# Side-chain changes in a minibinder against a MarR family regulator

The surface covered by the binder lay on a MarR family transcriptional regulator from Actinomycetes. It ran along the target's first helix, where a largely nonpolar stretch gave way to polar side chains, and continued across a loop onto neighbouring helices. The starting binder was a helical protein of 66 residues. All structures and effects on binding described here were computed, and none was measured.

Target sequence: MARSPGAELALLLLGGFQSMVDEVHAELANRGHEGVRASHEFALRAIDEGADTATELGRSLAVSKQAAAKVIAALERLGYVEREADPNDARRKRLRVTTRGHDMMTLGAALFTEVRDRWAAQIGAARLDEFQAHLARLTRNRPASPDGPAPLPPELGDPLP

Starting binder: SEEREELARLVLSFLQQYSVDFDDEEFAAIEARAGDPYDVAMEALESVPDTAVTRFLRDELRKLPA

This is the structural model for those sequences.
Amino acid sequence: MARSPGAELALLLLGGFQSMVDEVHAELANRGHEGVRASHEFALRAIDEGADTATELGRSLAVSKQAAAKVIAALERLGYVEREADPNDARRKRLRVTTRGHDMMTLGAALFTEVRDRWAAQIGAARLDEFQAHLARLTRNRPASPDGPAPLPPELGDPLP
Amino acid sequence: SEEREELARLVLSFLQQYSVDFDDEEFAAIEARAGDPYDVAMEALESVPDTAVTRFLRDELRKLPA
């Protein structure tokens, strides 16, 4: 049974993104960062940017406080986040990204570039540049929500001005 | 079909990477319980918030033959 051309394109884009993520996470595991998921990277960045409670993280990720708490527990188990006492309220805890968490984010960003370089070697650097430019044009012309970059990984923060 | 199984595995990989509603133990429990990739994907999709993306993935999976 043939899938519609539009649905096929959408699933190819999803599959391409997953392929890049799978390669990055496989190499992260080889370098001592096993068990990392994309949700962990998004949460870790949000915590580093100031969403340092379960309530604030849930708001930042547009998920429930309970779902945010599950991600926090995973990040703690991986050694990427620690709780520390709030200087303004000793009974309240704040989240902080550890040195290991920062190292994982930095390494992950570099690995996405390595995956891109391997794709360039497979299809030609000029062809990959054109493909990326077409994708940028196609996605730039769509109205974006405040969470518009969510379908596009925010691996380096804001894109070029 | 092989196409359905391939899509189911893509859906599972997506949910495992981006869902904040599962930890690794919960995901493994679904896999152990359901066994077949399609059934795992459909159960996992039922356990996450209903969004345009999850509805699209569910609909595409349902279109493919067993």

Each variant was made from the current lead, the best design up to that point, and compared with it. Residues belong to the binder unless identified as the target's.

## 1. D23A+F56D

Following D23A+F56D, predicted binding was greatly reduced, and no reliable complex emerged. F56, in the binder's fourth helix, had rested against target A7, A10 and L11, whereas the loop residue D23 only grazed target R37. A carboxylate on that nonpolar patch was the likelier cause, since burying a charge is costly. The starting design remained the lead.

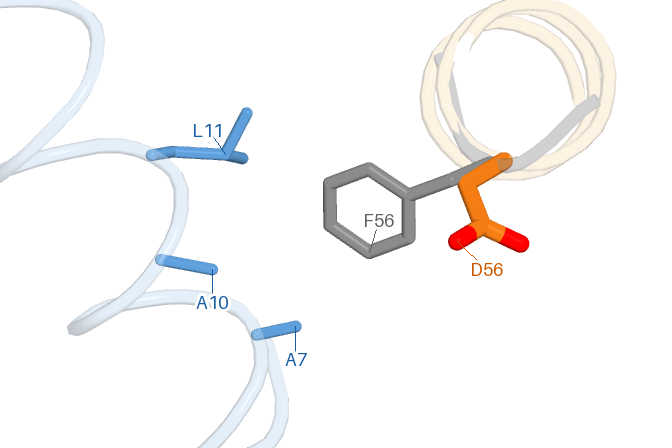
F56D beside target A7, A10 and L11, superposed on the earlier pose, with the old side chain gray, the new one orange and target residues blue. The close-ups each come from a single predicted structure, whose polar contacts are dashed; a bond that most other predictions lack is treated as absent in the text.

## 2. Y18M+F22M

Predicted affinity after Y18M+F22M stood far above that of the current lead. In the first helix, M18 kept the tyrosine's contacts with target F17 and F42 but gave up target A38, while F14 gained packing against target F17. In the following loop, M22 lost the backbone hydrogen bond to target R37, as did nearby Q16. Flexible methionine may have fitted the aromatic site better than tyrosine, although neither change was tested alone. Both were carried forward.

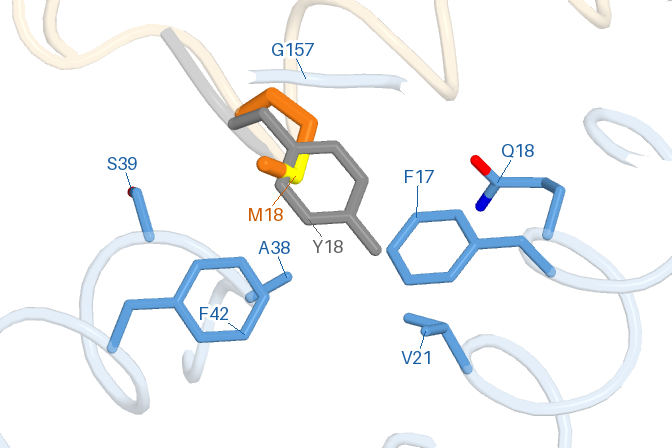
Y18M among target residues including F17, A38 and F42.

## 3. S19D+D24G+A52M+K63F

Against the current lead, S19D+D24G+A52M+K63F was predicted to give a poorer binder. G24, in the second helix, could not maintain the aspartate's salt bridge to target R37. D19 approached that arginine only loosely, and M52 made no lasting contact. F63 gained packing against target M1, A2 and R3, which apparently did not compensate. The variant was discarded.

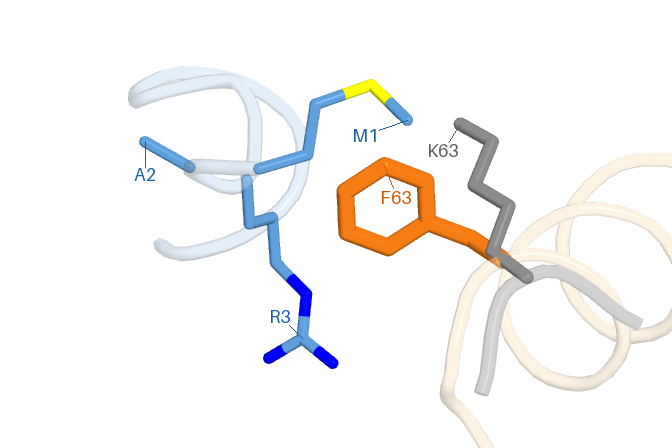
K63F beside target M1, A2 and R3.

## 4. R9E+M18F+D21E+D59E

In predicted binding, R9E+M18F+D21E+D59E was impaired, and it was not retained. Positions 9 and 59 stayed off the interface, and E21 preserved the backbone hydrogen bond to target K70. F18 reached target A38 as the tyrosine had, but F14 lost its packing against target F17. This suggested that a ring at position 18 hindered F14, although the other changes could have contributed.

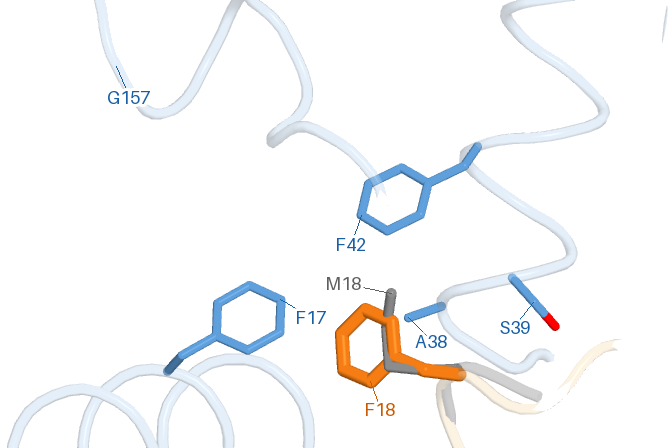
M18F among target residues including F17, A38 and F42.

## 5. S13A+Q16F

The computed outcome of S13A+Q16F was positive for binding. A13 lay against target Q18 as the serine had, and alanine generally favors a helix. Where Q16 had only brushed target R37, F16 packed against it and formed a backbone hydrogen bond; aromatic rings often pair well with arginine. The backbones of S19 and M22 also bonded to target R37, and L57 gained contact with target L14. The pair became part of the lead.

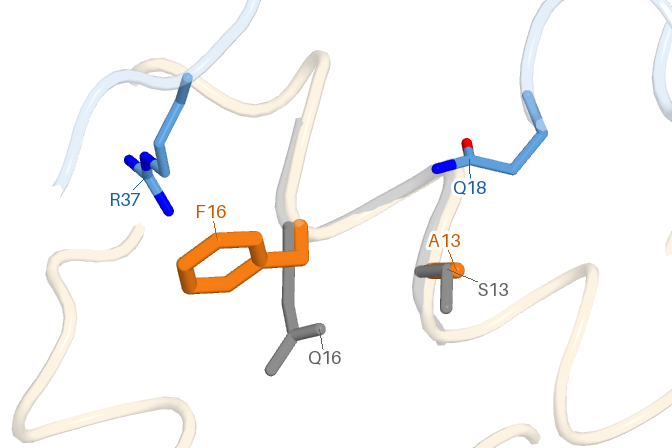
S13A and Q16F beside target Q18 and R37.

## 6. Q17A+F56Y+L57S+L64M

Following Q17A+F56Y+L57S+L64M, modelled binding fell sharply, leaving no dependable pose and no new lead. Q17 had contacted target V21 and hydrogen-bonded to target H25 and the backbone at target A38 and S39. Alanine lacks its side-chain amide. F56Y and L57S added hydroxyl groups where nonpolar residues had met the target's first helix, while L64 had been peripheral. Several losses were therefore plausible.

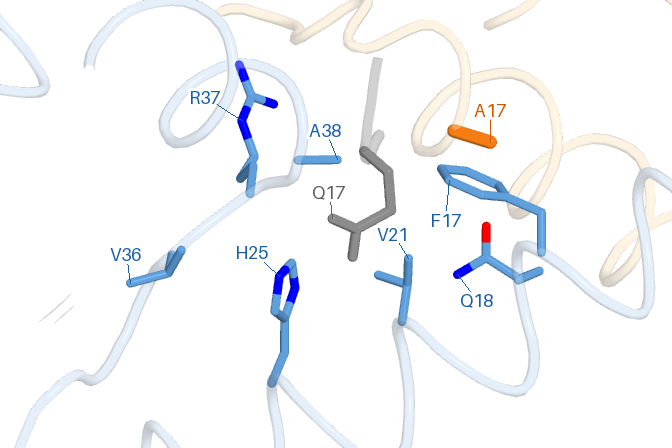
Q17A superposed on the earlier pose, near target V21, H25 and A38.

## 7. Q17N+V40S

Predicted affinity after Q17N+V40S stood about level with that of the current lead, which was kept. The shorter N17 no longer packed against target V21 but still bonded to target H25 and the backbone at target A38 and S39. The amide thus seemed to matter more than the length of the side chain. Position 40, in the third helix, made no persistent contact with either residue in place.

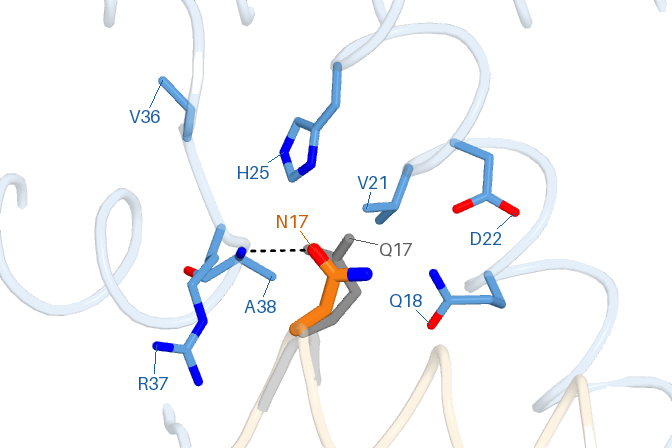
Q17N near target V21, H25 and A38.

## 8. Q17Y+D24G+E26T+F56W

Against the current lead, Q17Y+D24G+E26T+F56W was predicted to give a far poorer binder, with no convincing docking arrangement. The changes replaced the amide at position 17 with a ring, removed the acids that paired with target R37 and K70, and enlarged the group facing target A7, A10 and L11. Crowding and lost charge pairing could both have contributed. None of the changes was kept.

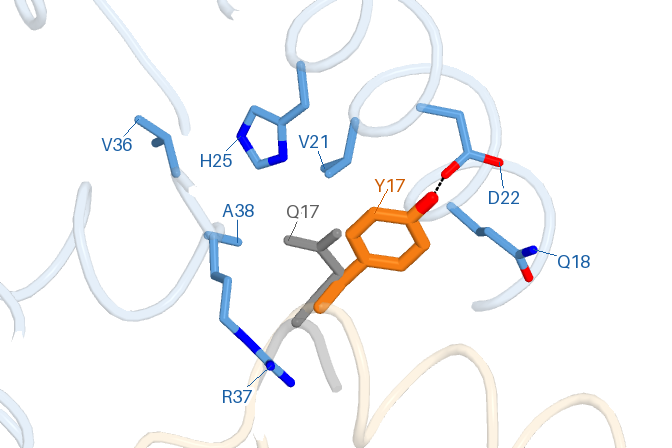
Q17Y near target V21, H25 and A38.

## 9. Q17N+V53T

In predicted binding, Q17N+V53T was essentially unchanged, and the lead stayed in place. N17 again traded away the contact with target V21 while keeping the hydrogen bonds, and this time it also packed against target A38. Neither valine nor threonine at position 53 engaged the target steadily. The result supported asparagine as a workable substitute at position 17.

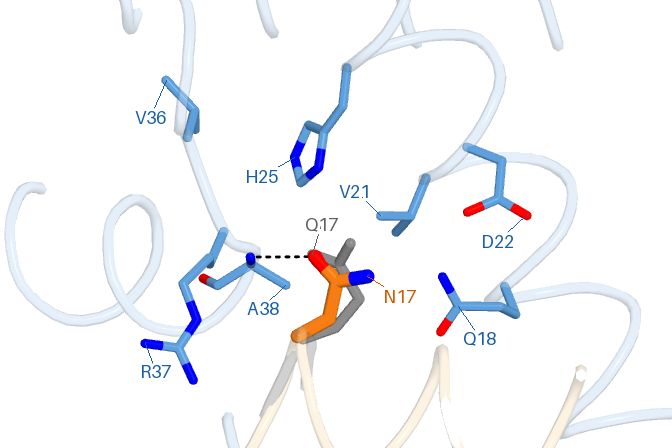
Q17N among target residues including H25, R37 and A38.

## 10. L7E+E26D+V40S+V53T

The computed outcome of L7E+E26D+V40S+V53T was positive for binding, and all four changes were carried forward. Position 7, early in the first helix, exchanged packing against target L11 for a salt bridge to target R3, which E3 relinquished. D26 lost the bridge to target K70, S40 remained off the interface, and T53 skimmed target P153. D21 newly engaged G157 and D158 in the target's C-terminal tail, despite sharing the charge of the latter. The new bridge and tail contacts may have outweighed the losses, but no single change could be credited.

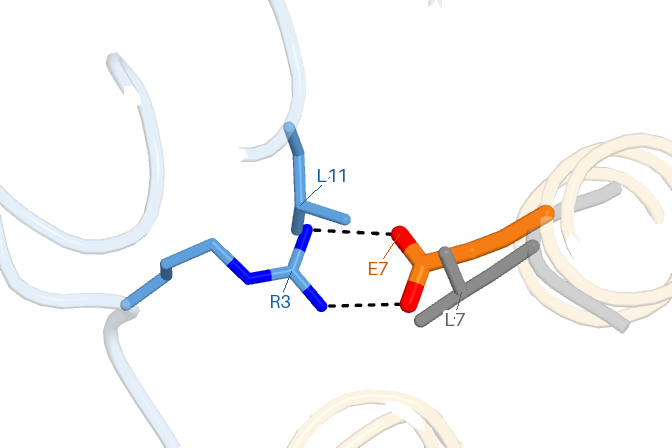
L7E beside target R3 and L11.

## 11. F14S+T53V

Following F14S+T53V, predicted binding was greatly reduced, and the binder could not be placed reliably. F14 had lain against target L14 and F17, a nonpolar surface that a small, polar serine would cover poorly. T53V merely restored the valine of earlier leads, so the loss of the ring was the more probable cause. The variant was rejected.

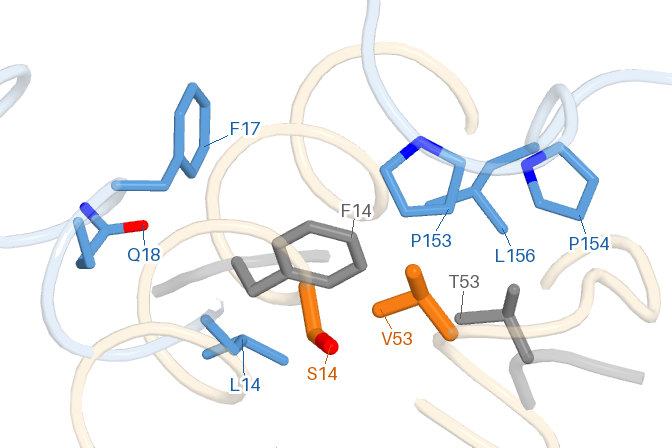
F14S+T53V superposed on the earlier pose, near target L14, F17 and P153.

## 12. F14I+M22R+E60K+L64I

Predicted affinity after F14I+M22R+E60K+L64I stood far below that of the current lead, and no credible complex formed. Isoleucine kept position 14 nonpolar but lacked the ring's reach. E60, in the fourth helix, had formed a salt bridge with target R3 and packed against target A7 and L11. K60 and R22 put positive charges where the lead met target R3 and R37, respectively, so repulsion may have compounded poorer packing. The changes were dropped.

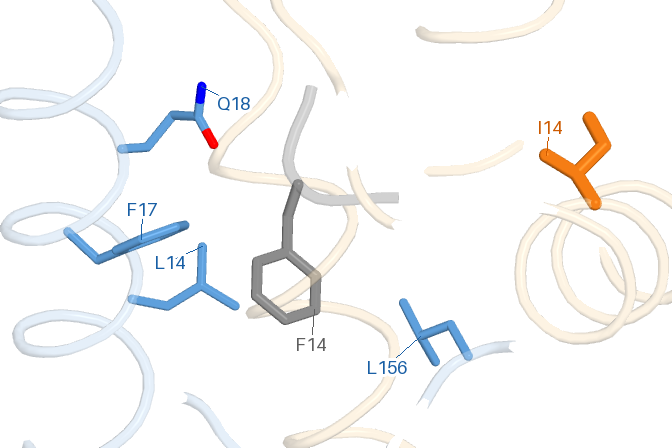
F14I superposed on the earlier pose, near target L14 and F17.

## 13. D24S+L64A

Against the current lead, D24S+L64A was predicted to give a much poorer binder without a well-defined pose, and it was set aside. Serine removed the charge that paired with target R37. Variant 3 had lost that bridge and still docked, however, and L64 had only slight contact with target R3. The contacts did not fully explain so large an effect.

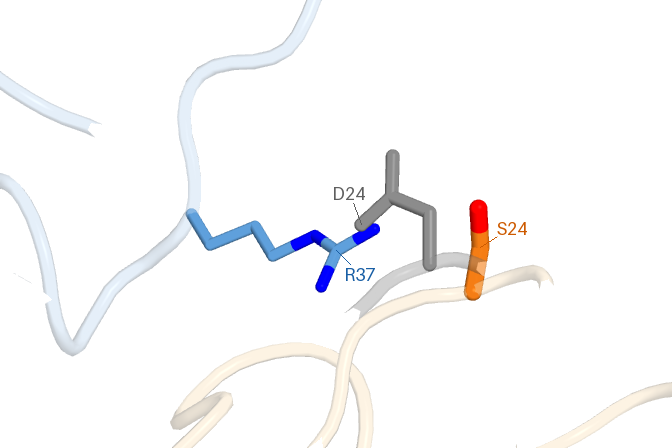
D24S beside target R37.

## 14. F16M+V20E+P49G+K63E

In predicted binding, F16M+V20E+P49G+K63E was severely impaired and was not retained. M16 kept only a marginal contact with target R37. E20 packed against target V63 but brought a charge into the valine's largely nonpolar surroundings, and E63 lost a faint contact with target M1. G49 gave up the proline's packing against target L156 and G157, while M18 and D21 also lost the tail. Weaker holds on both the arginine and the tail offered a plausible explanation.

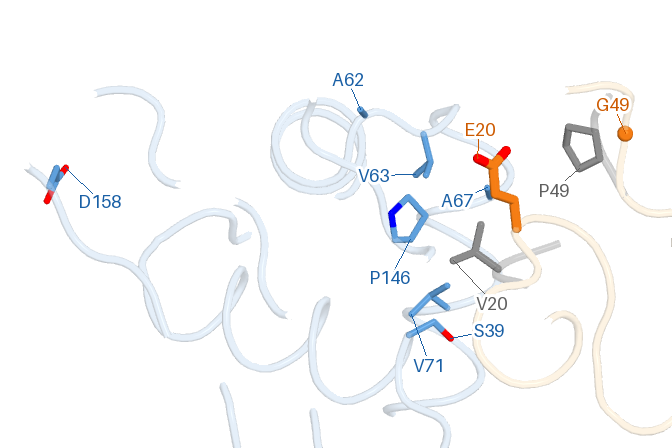
V20E and P49G with target residues including V63, A67 and D158.

## 15. Q17M+F27Q

The computed outcome of Q17M+F27Q was strongly negative for binding, with no trustworthy pose, so the lead was kept. Methionine resembles glutamine in size but cannot reproduce its side-chain hydrogen bonds to target H25 and A38, consistent with a need for an amide. F27 had hardly touched target R37, although its replacement might have disturbed the binder's own fold.

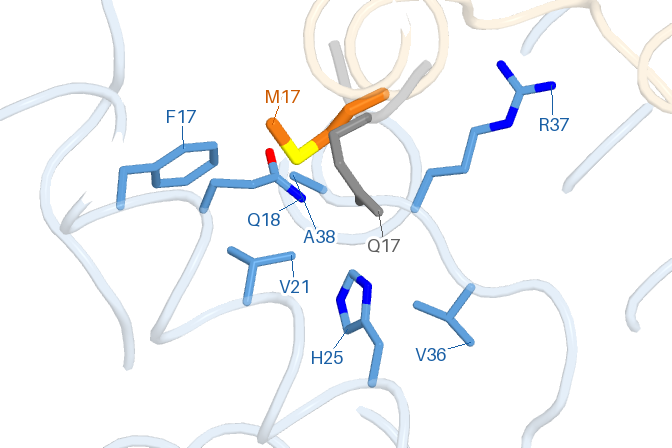
Q17M superposed on the earlier pose, near target V21, H25 and A38.

## 16. L15Y+F56L

Following L15Y+F56L, modelled binding was greatly reduced, and the variant was discarded. Although nonpolar, L56 did not maintain the contacts with target A7, A10 and L11, suggesting that this patch required phenylalanine's shape. In the first helix, Y15 lost a light contact with target L156, and M18 and D21 again disengaged from the tail. Either change could have dominated.

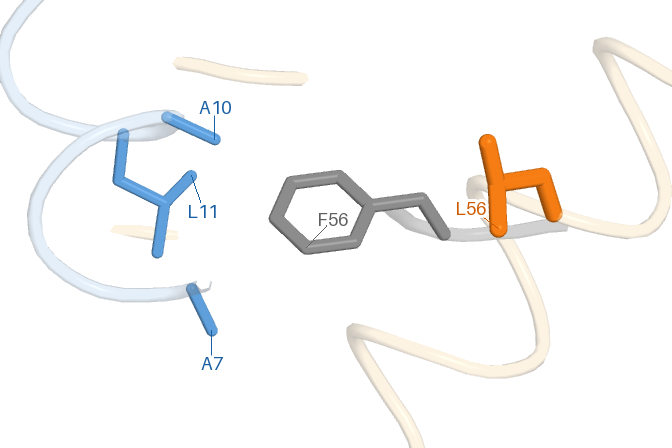
F56L beside target A7, A10 and L11.

## 17. D23Y+K63E

Predicted affinity after D23Y+K63E stood below that of the current lead, which was retained. Y23 gained packing against target A74 in place of a weak approach to target R37, while E63 lost touch with target M1. P49 also ceased to pack against target G157, and E60 against target R3. The added contact apparently failed to offset these small losses.

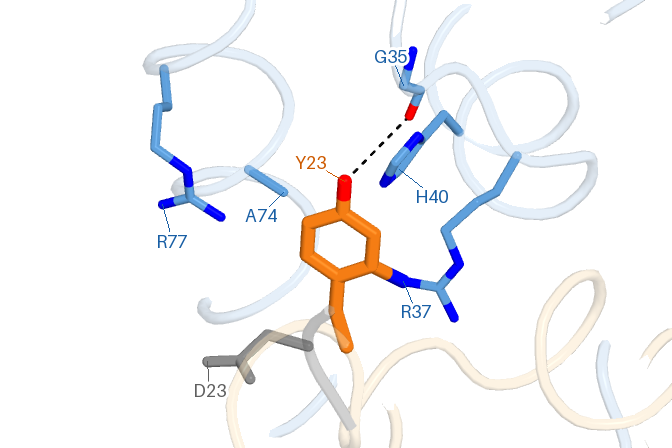
D23Y near target R37, A74 and R77.

## The final design and the preferences of the target

The best design was variant 10, which combined L7E+S13A+Q16F+Y18M+F22M+E26D+V40S+V53T. It was predicted to bind far better than the starting design, through a confidently modelled interface.

Final binder: SEEREEEARLVLAFLFQMSVDMDDEDFAAIEARAGDPYDSAMEALESVPDTATTRFLRDELRKLPA

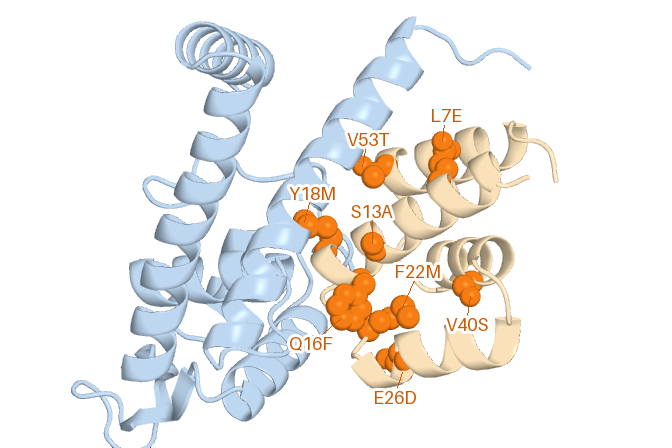
The final complex, with the target pale blue, the binder pale orange and side chains that differ from the start shown as orange spheres.

Because changes came in groups, preferences at individual positions remained inferences. The predictions favored nonpolar coverage of the target's first helix by L10, F14, F56 and L57, with a small alanine at position 13 and methionine at position 18, against target F17 and F42. They favored an amide, glutamine or asparagine, at position 17 for hydrogen bonding to target H25 and A38. Target R37 was best met by the ring of F16, the acid of D24 and the backbone of the intervening loop, and target R3 by glutamates at positions 7 and 60. M18, D21 and P49 held the target's tail.

The predictions weighed against replacing either phenylalanine at positions 14 and 56, even with another nonpolar residue, and against a ring at position 18 or loss of the amide at position 17. They also disfavored removing the acid at position 24, placing positive charges opposite the target's arginines, and trading established contacts for new ones at the rim of the interface.